Interviewer: The starting design is this nanobody: QLQLVESGGGLVQAGGSMRLSCAASGTSDVYPNGWHRQAPGKQRELVAKIDDDGTKYDDSVKGRFTISRDNTKNTVYLQMNSLKVEDTAVYYCAAFAGGRYWGFYWGQGTQVTVSS

Its target is an EthD domain-containing protein from Actinomycetota: MVRAIVLYEQEPDAARYEQHVELCRKVPGGTFRHGKIFGAPMGEPPYRHYAEWEWPDMDAFKAAARSEEFMATGKDAMEMGGKLSVMFADVA

In silico complex, binder last:
Amino acid sequence: MVRAIVLYEQEPDAARYEQHVELCRKVPGGTFRHGKIFGAPMGEPPYRHYAEWEWPDMDAFKAAARSEEFMATGKDAMEMGGKLSVMFADVA
Amino acid sequence: QLQLVESGGGLVQAGGSMRLSCAASGTSDVYPNGWHRQAPGKQRELVAKIDDDGTKYDDSVKGRFTISRDNTKNTVYLQMNSLKVEDTAVYYCAAFAGGRYWGFYWGQGTQVTVSS
Repeated sequence: MVRAIVLYEQEPDAARYEQHVELCRKVPGGTFRHGKIFGAPMGEPPYRHYAEWEWPDMDAFKAAARSEEFMATGKDAMEMGGKLSVMFADVA
Repeated sequence: QLQLVESGGGLVQAGGSMRLSCAASGTSDVYPNGWHRQAPGKQRELVAKIDDDGTKYDDSVKGRFTISRDNTKNTVYLQMNSLKVEDTAVYYCAAFAGGRYWGFYWGQGTQVTVSS
């Protein structure tokens, strides 16, 4: 199972982010989930918003990574602004 | 490994000009393609981007700032003219990558301070 993990250091503007979410849901072969990071065990959490895609395998991820839909999410994130980090994980 | 290095920031008087540069190193598939800024107590915001679809500017900088690229040097520039005190911020170079390096890469930032 492959995940793309997206972490935002600041909560994105709600109305603008809903436009972004619509693009994220079009990415093929996977499931998109997102939500607010509500806390940490000690102090302030370093991230405020979480998003992910989940694909069944590496082939599905690679097909999505080449898609115009996945590219469009990256272009839209550039326009939306805010500091974000993206990571890919192979999940047992 | 991708590294983004900004240069050109500093102190400038209102009405003045400044040029920021950002070079990417250590990659074959990633290009710097944007500038963002963060003023004290504010969220990081897009200033300008340049990609296959053309350029886009934040409304507050249209007509004053110009983004450009030198593909032979893998470098993006921001020419800032008619600077205002409101332009004071840390300016960050950005790159978007596809493929196995898909994601956002940020420079460390360069301070631009516009004094009256």

How do they fit together?

Designer: Every structure and outcome here is predicted, not measured. Numbering runs sequentially along each chain, without an antibody scheme. The binder's CDR3 loop rests Phe96, Trp102 and Phe104 on a largely hydrophobic target surface of helix and strand. From CDR2, Lys49 and Lys56 form salt bridges with target Glu79, and Asp53 with target Lys75. Framework His36 contacts target Met78.

Interviewer: Round one is Gly103→Ser, at a CDR3 position without a stable target contact. What happens?

Designer: It is predicted to be tolerated, with little change, so the start remains the incumbent, our best so far. Serine finds no lasting partner either, though contacts elsewhere rearrange.

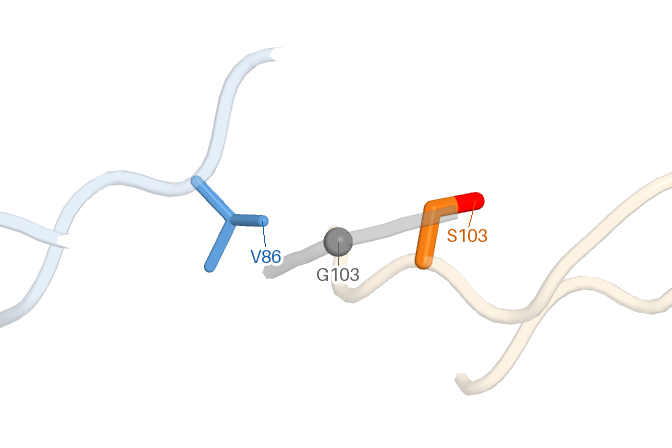
Gly103→Ser near target Val86, with the old residue gray, the new orange and the target blue. In every panel, a dashed line is a polar contact in that particular model; the text counts only contacts that most of the models share.

Interviewer: And Arg100→Ser, also without a steady contact in CDR3?

Designer: Computed binding goes up, making this the incumbent. Ser100 has no steady partner either, so the contacts don't explain the gain.

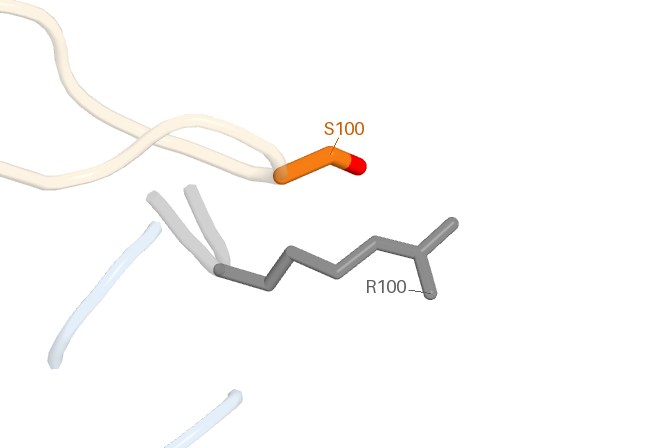
Arg100→Ser, with the old binder overlaid on the new pose and no target residue close enough to draw.

Interviewer: Binder Phe104 lies against target Ala77, Met78 and Leu84. What about Phe104→Leu?

Designer: That is predicted to be very damaging. No reliable pose emerges; leucine may be too small to cover this patch as the ring does.

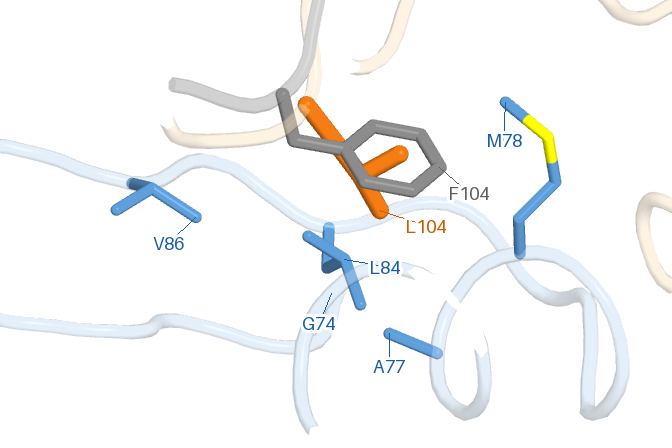
Phe104→Leu among target Gly74, Ala77, Met78, Leu84 and Val86.

Interviewer: In CDR1, Asn33 grazes target Met78. How does Asn33→Asp fare?

Designer: Computed binding goes down sharply, and the placement becomes uncertain. The shapes are similar, so a negative charge near the hydrophobic methionine is the likely cost.

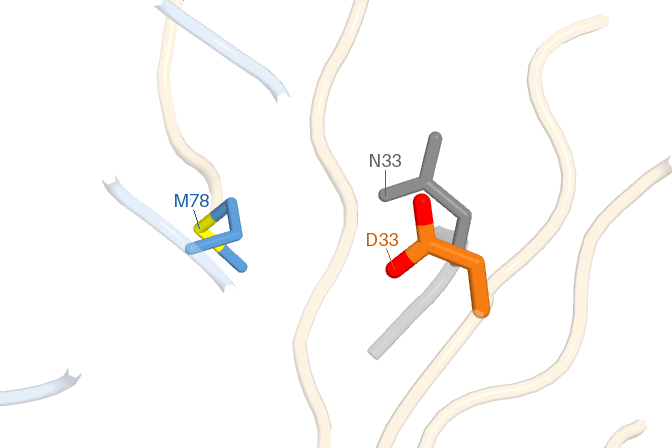
Asn33→Asp beside target Met78.

Interviewer: What of Asp51→Trp in CDR2, where the aspartate just reaches target Lys75?

Designer: It is predicted to be severely damaging, with no convincing complex. Tryptophan may crowd the site while removing a charge that complements the lysine.

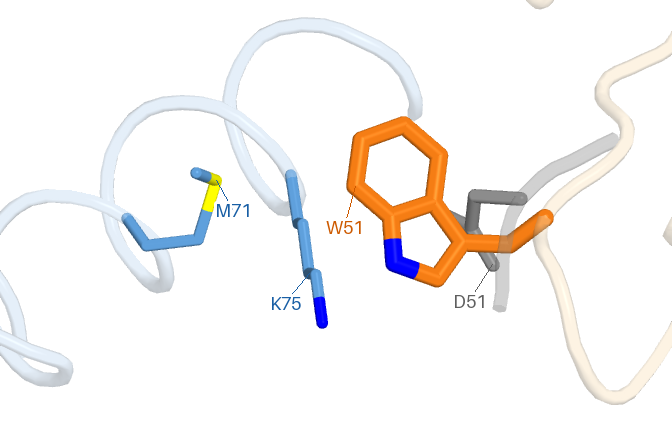
Asp51→Trp overlaid on the earlier pose, near target Met71 and Lys75.

Interviewer: Binder Phe96 rests on target Met71 and Gly74. What does Phe96→His do?

Designer: It is predicted to be advantageous and is carried forward. The pose shifts: His96 meets target Met78, binder Ser100 reaches target Phe70, and binder Tyr101 takes over Met71 and Gly74. Some framework contacts disappear, but the reseated loop may outweigh them.

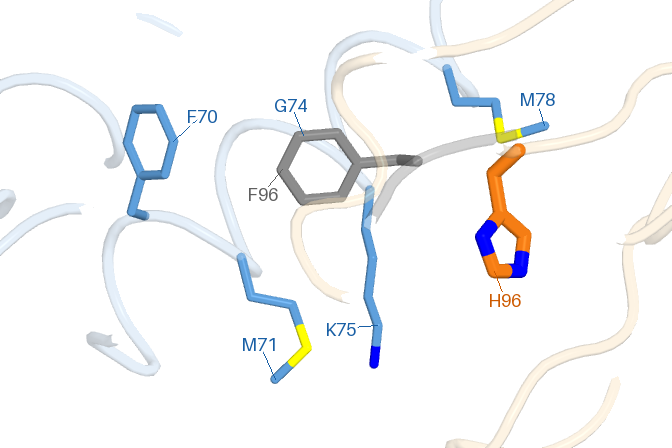
Phe96→His with target Phe70, Met71, Gly74, Lys75 and Met78.

Interviewer: Binder Trp102 now nestles among target residues including Val6, His20, Trp53, Phe70 and Val86, hydrogen-bonding to Thr73. And Trp102→Ile?

Designer: Computed binding goes down steeply, leaving no trustworthy pose. In this arrangement, isoleucine probably cannot fill the pocket, and its side chain offers no hydrogen bond.

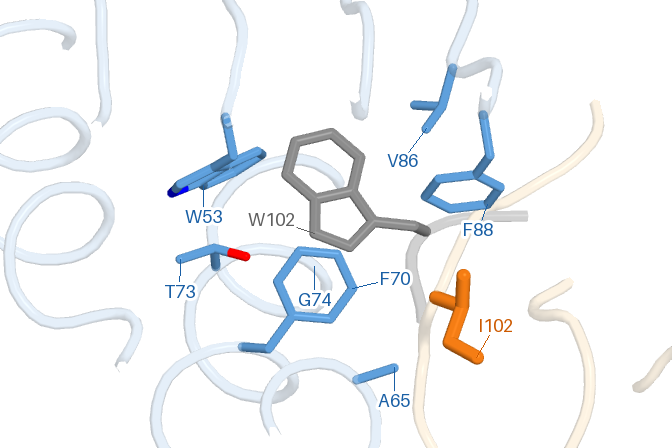
Trp102→Ile amid target residues including Trp53, Phe70, Thr73 and Val86.

Interviewer: Round eight is Ser28→Ile/His96→Phe/Trp102→Ile. Ser28 in CDR1 has no stable contact, His96 touches target Met78, and Trp102 occupies that pocket. The result?

Designer: Computed binding goes up, and all three mutations enter the incumbent. The pose shifts again. Phe96 covers target Phe70, Met71 and Gly74, Ile102 meets target Phe61, Ala65, Phe70 and Phe88, and Ile28 has no steady partner. Isoleucine may suit this different seating, though the round cannot credit any single mutation.

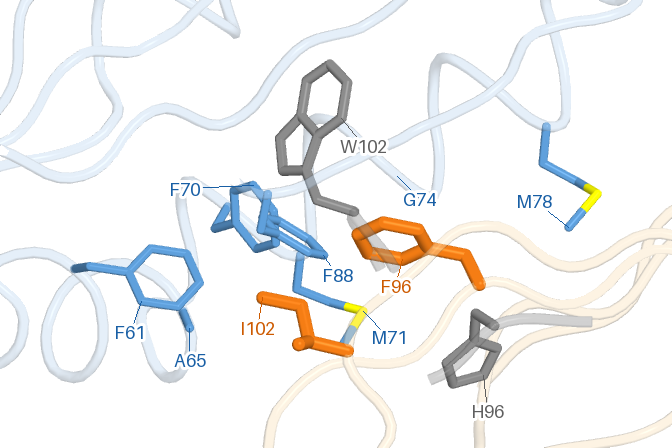
Trp102→Ile/His96→Phe, with the old binder overlaid on the new pose, near target residues including Phe61, Phe70, Met71 and Phe88.

Interviewer: Next is Asp53→Gly/Gly98→Val/Ile102→Trp. Binder Asp53 pairs with target Lys75, Gly98 skims target Ala65 and Met71, and Ile102 sits in that aromatic patch. What follows?

Designer: The combination is predicted to be highly damaging, and no dependable pose results. A lost salt bridge, a crowded loop or the larger ring could each contribute.

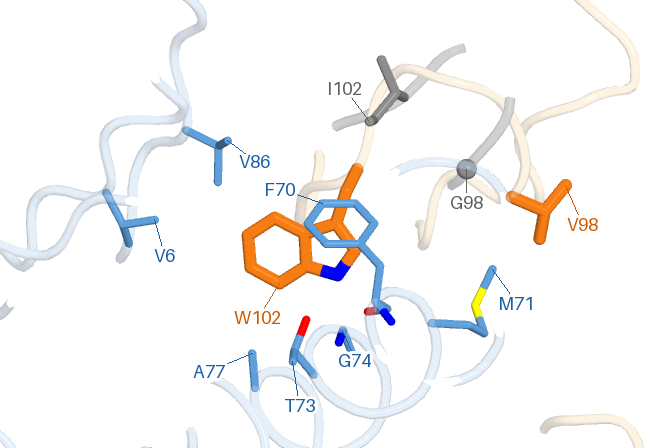
Ile102→Trp/Gly98→Val overlaid on the earlier pose, near target residues including Phe70, Met71, Thr73 and Val86.

Interviewer: How about Asn33→Pro, at the binder position that brushes target Met78?

Designer: Computed binding goes down a long way. Pro33 makes no steady contact, and neighbouring Pro32 loses target Lys75. Since aspartate also fares badly, the neutral amide may help support CDR1's shape.

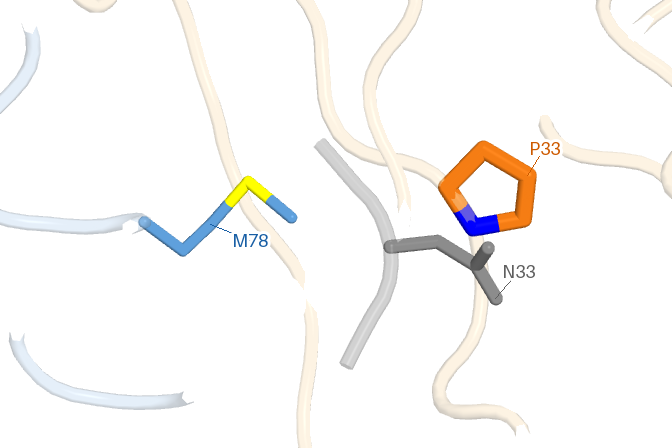
Asn33→Pro beside target Met78.

Interviewer: Binder Pro32 touches target Met71 and Lys75, Lys56 pairs with target Glu79, and Ile102 holds the aromatic patch. What does Pro32→Asp/Lys56→Arg/Ile102→Leu give?

Designer: It is predicted to be very damaging, with no clear placement. Swapping proline for a charge is the most drastic change chemically, but the two conservative mutations could also spoil the fit.

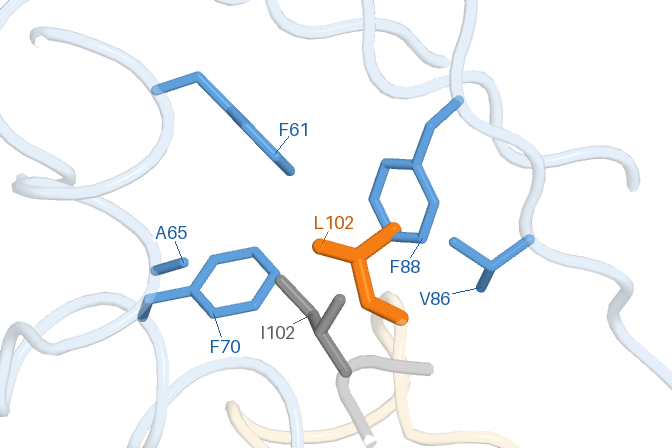
Ile102→Leu overlaid on the earlier pose, with target Phe61, Ala65, Phe70, Val86 and Phe88.

Interviewer: And Lys49→Glu? That lysine leans on target Met78 and forms a salt bridge with Glu79.

Designer: Computed binding goes down heavily, and the pose is unresolved. Reversing the charge probably turns attraction to Glu79 into repulsion.

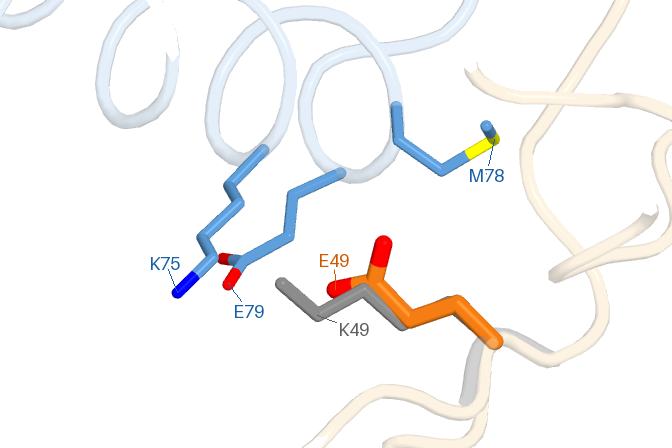
Lys49→Glu overlaid on the earlier pose, with target Lys75, Met78 and Glu79.

Interviewer: Binder Ala94 also touches target Met78. What happens with Ala94→Phe?

Designer: It is predicted to be strongly damaging. Phe94 still meets Met78, and nearby binder residues gain contacts, but Lys49 loses Met78, Pro32 loses target Lys75, and Trp106 loses its hydrogen bond to the backbone of target Leu84. The ring may wedge the surfaces out of alignment.

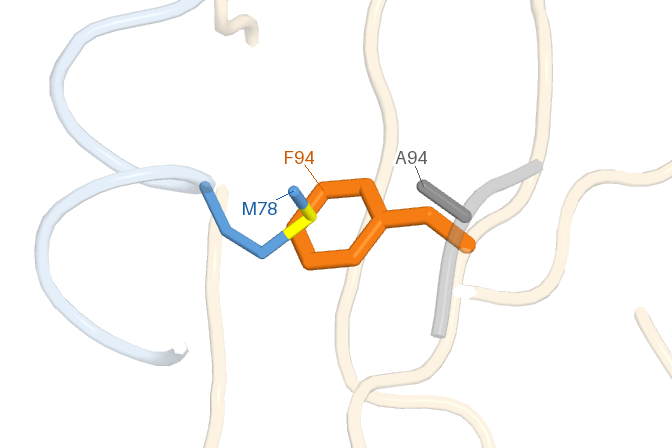
Ala94→Phe beside target Met78.

Interviewer: Its neighbour Ala95 only grazes that methionine. And Ala95→Val?

Designer: Computed binding goes down markedly, with no credible pose. So slight a contact explains little; perhaps the branched side chain distorts the base of CDR3.

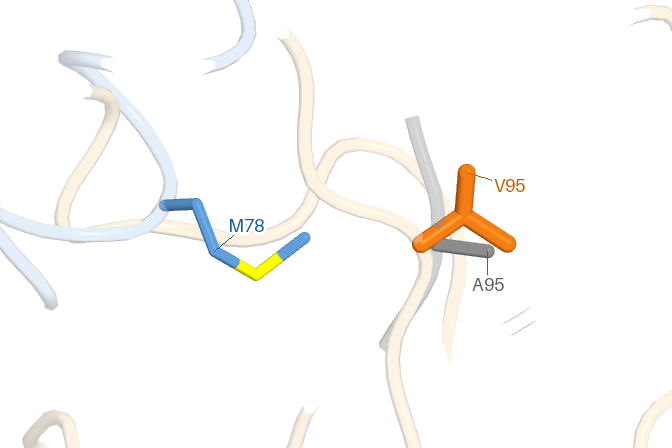
Ala95→Val overlaid on the earlier pose, near target Met78.

Interviewer: Binder Ser100 currently has no stable partner. How does Ser100→Arg fare?

Designer: This reversal is predicted to be advantageous and becomes the incumbent. Arg100 makes no steady contact. Binder Leu46 gains target Met78, while Phe96 trades target Phe70 for Lys75, which binder Pro32 releases. The opposite mutation helped earlier, so the effect is probably indirect and dependent on the surrounding sequence.

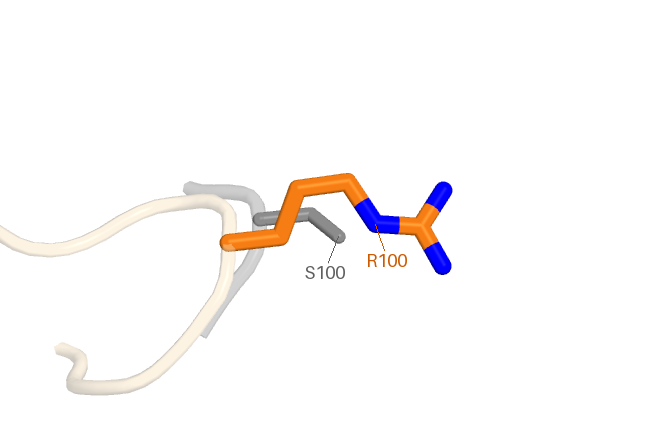
Ser100→Arg, with no target residue close enough to draw.

Interviewer: What about Ile102→Trp alone, with the isoleucine against target Phe61, Ala65, Phe70 and Phe88?

Designer: Computed binding goes down substantially. Tryptophan keeps Phe70 and Phe88 and adds target Val86, but misses Phe61 and Ala65, and binder Trp106 loses its hydrogen bond. In this background, compact isoleucine seems to fit better.

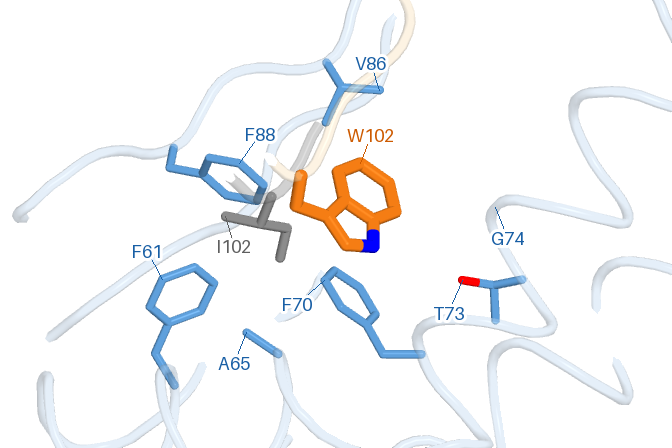
Ile102→Trp among target residues including Phe61, Ala65, Phe70, Val86 and Phe88.

Interviewer: Binder Phe96 covers target Met71, Gly74 and Lys75. And Phe96→Gly?

Designer: It is predicted to be severely damaging, without a reliable pose. Histidine and phenylalanine each offer a ring to lay against the helix, whereas glycine probably leaves a gap and loosens the loop.

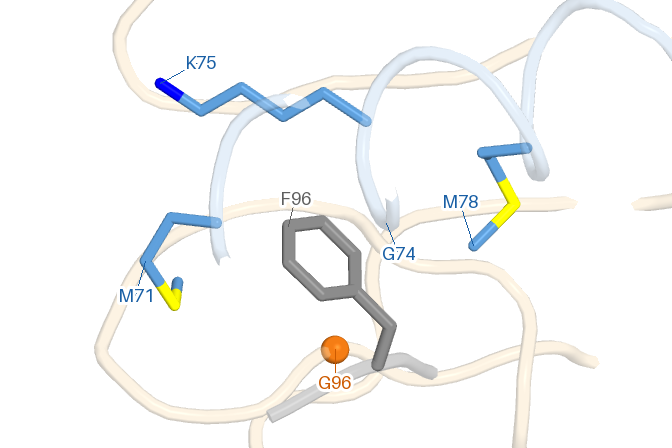
Phe96→Gly overlaid on the earlier pose, with target Met71, Gly74, Lys75 and Met78.

Interviewer: Which design comes out best overall?

Designer: The incumbent from round fifteen: QLQLVESGGGLVQAGGSMRLSCAASGTIDVYPNGWHRQAPGKQRELVAKIDDDGTKYDDSVKGRFTISRDNTKNTVYLQMNSLKVEDTAVYYCAAFAGGRYIGFYWGQGTQVTVSS

Its net change is Ser28→Ile/Trp102→Ile. Computed binding is far above the start's, and the interface is confidently predicted.

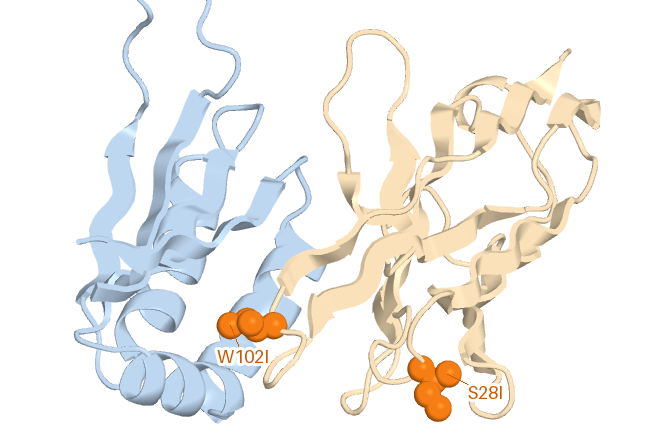
The final complex, with the target pale blue, the binder pale orange and the side chains from Ser28→Ile/Trp102→Ile as orange spheres.

Interviewer: What does this target want from a binder?

Designer: The predictions favor closely fitted hydrophobic side chains in CDR3: a ring at 96 against the target helix, phenylalanine at 104 over target Ala77, Met78 and Leu84, and isoleucine at 102 among target Phe61, Phe70 and Phe88. That last preference depends on context, since the His96 design prefers tryptophan.

They also favor complementary charges, with binder Lys49 and Lys56 facing target Glu79, and binder Asp52 and Asp53 facing target Lys75. Framework His36, Arg44 and Trp106 add hydrogen bonds to the target backbone. On the binder, the predictions argue against enlarging Ala94 or Ala95, putting bulk at 51, reversing the charge at 49, replacing Asn33 with aspartate or proline, and removing the rings at 96 or 104.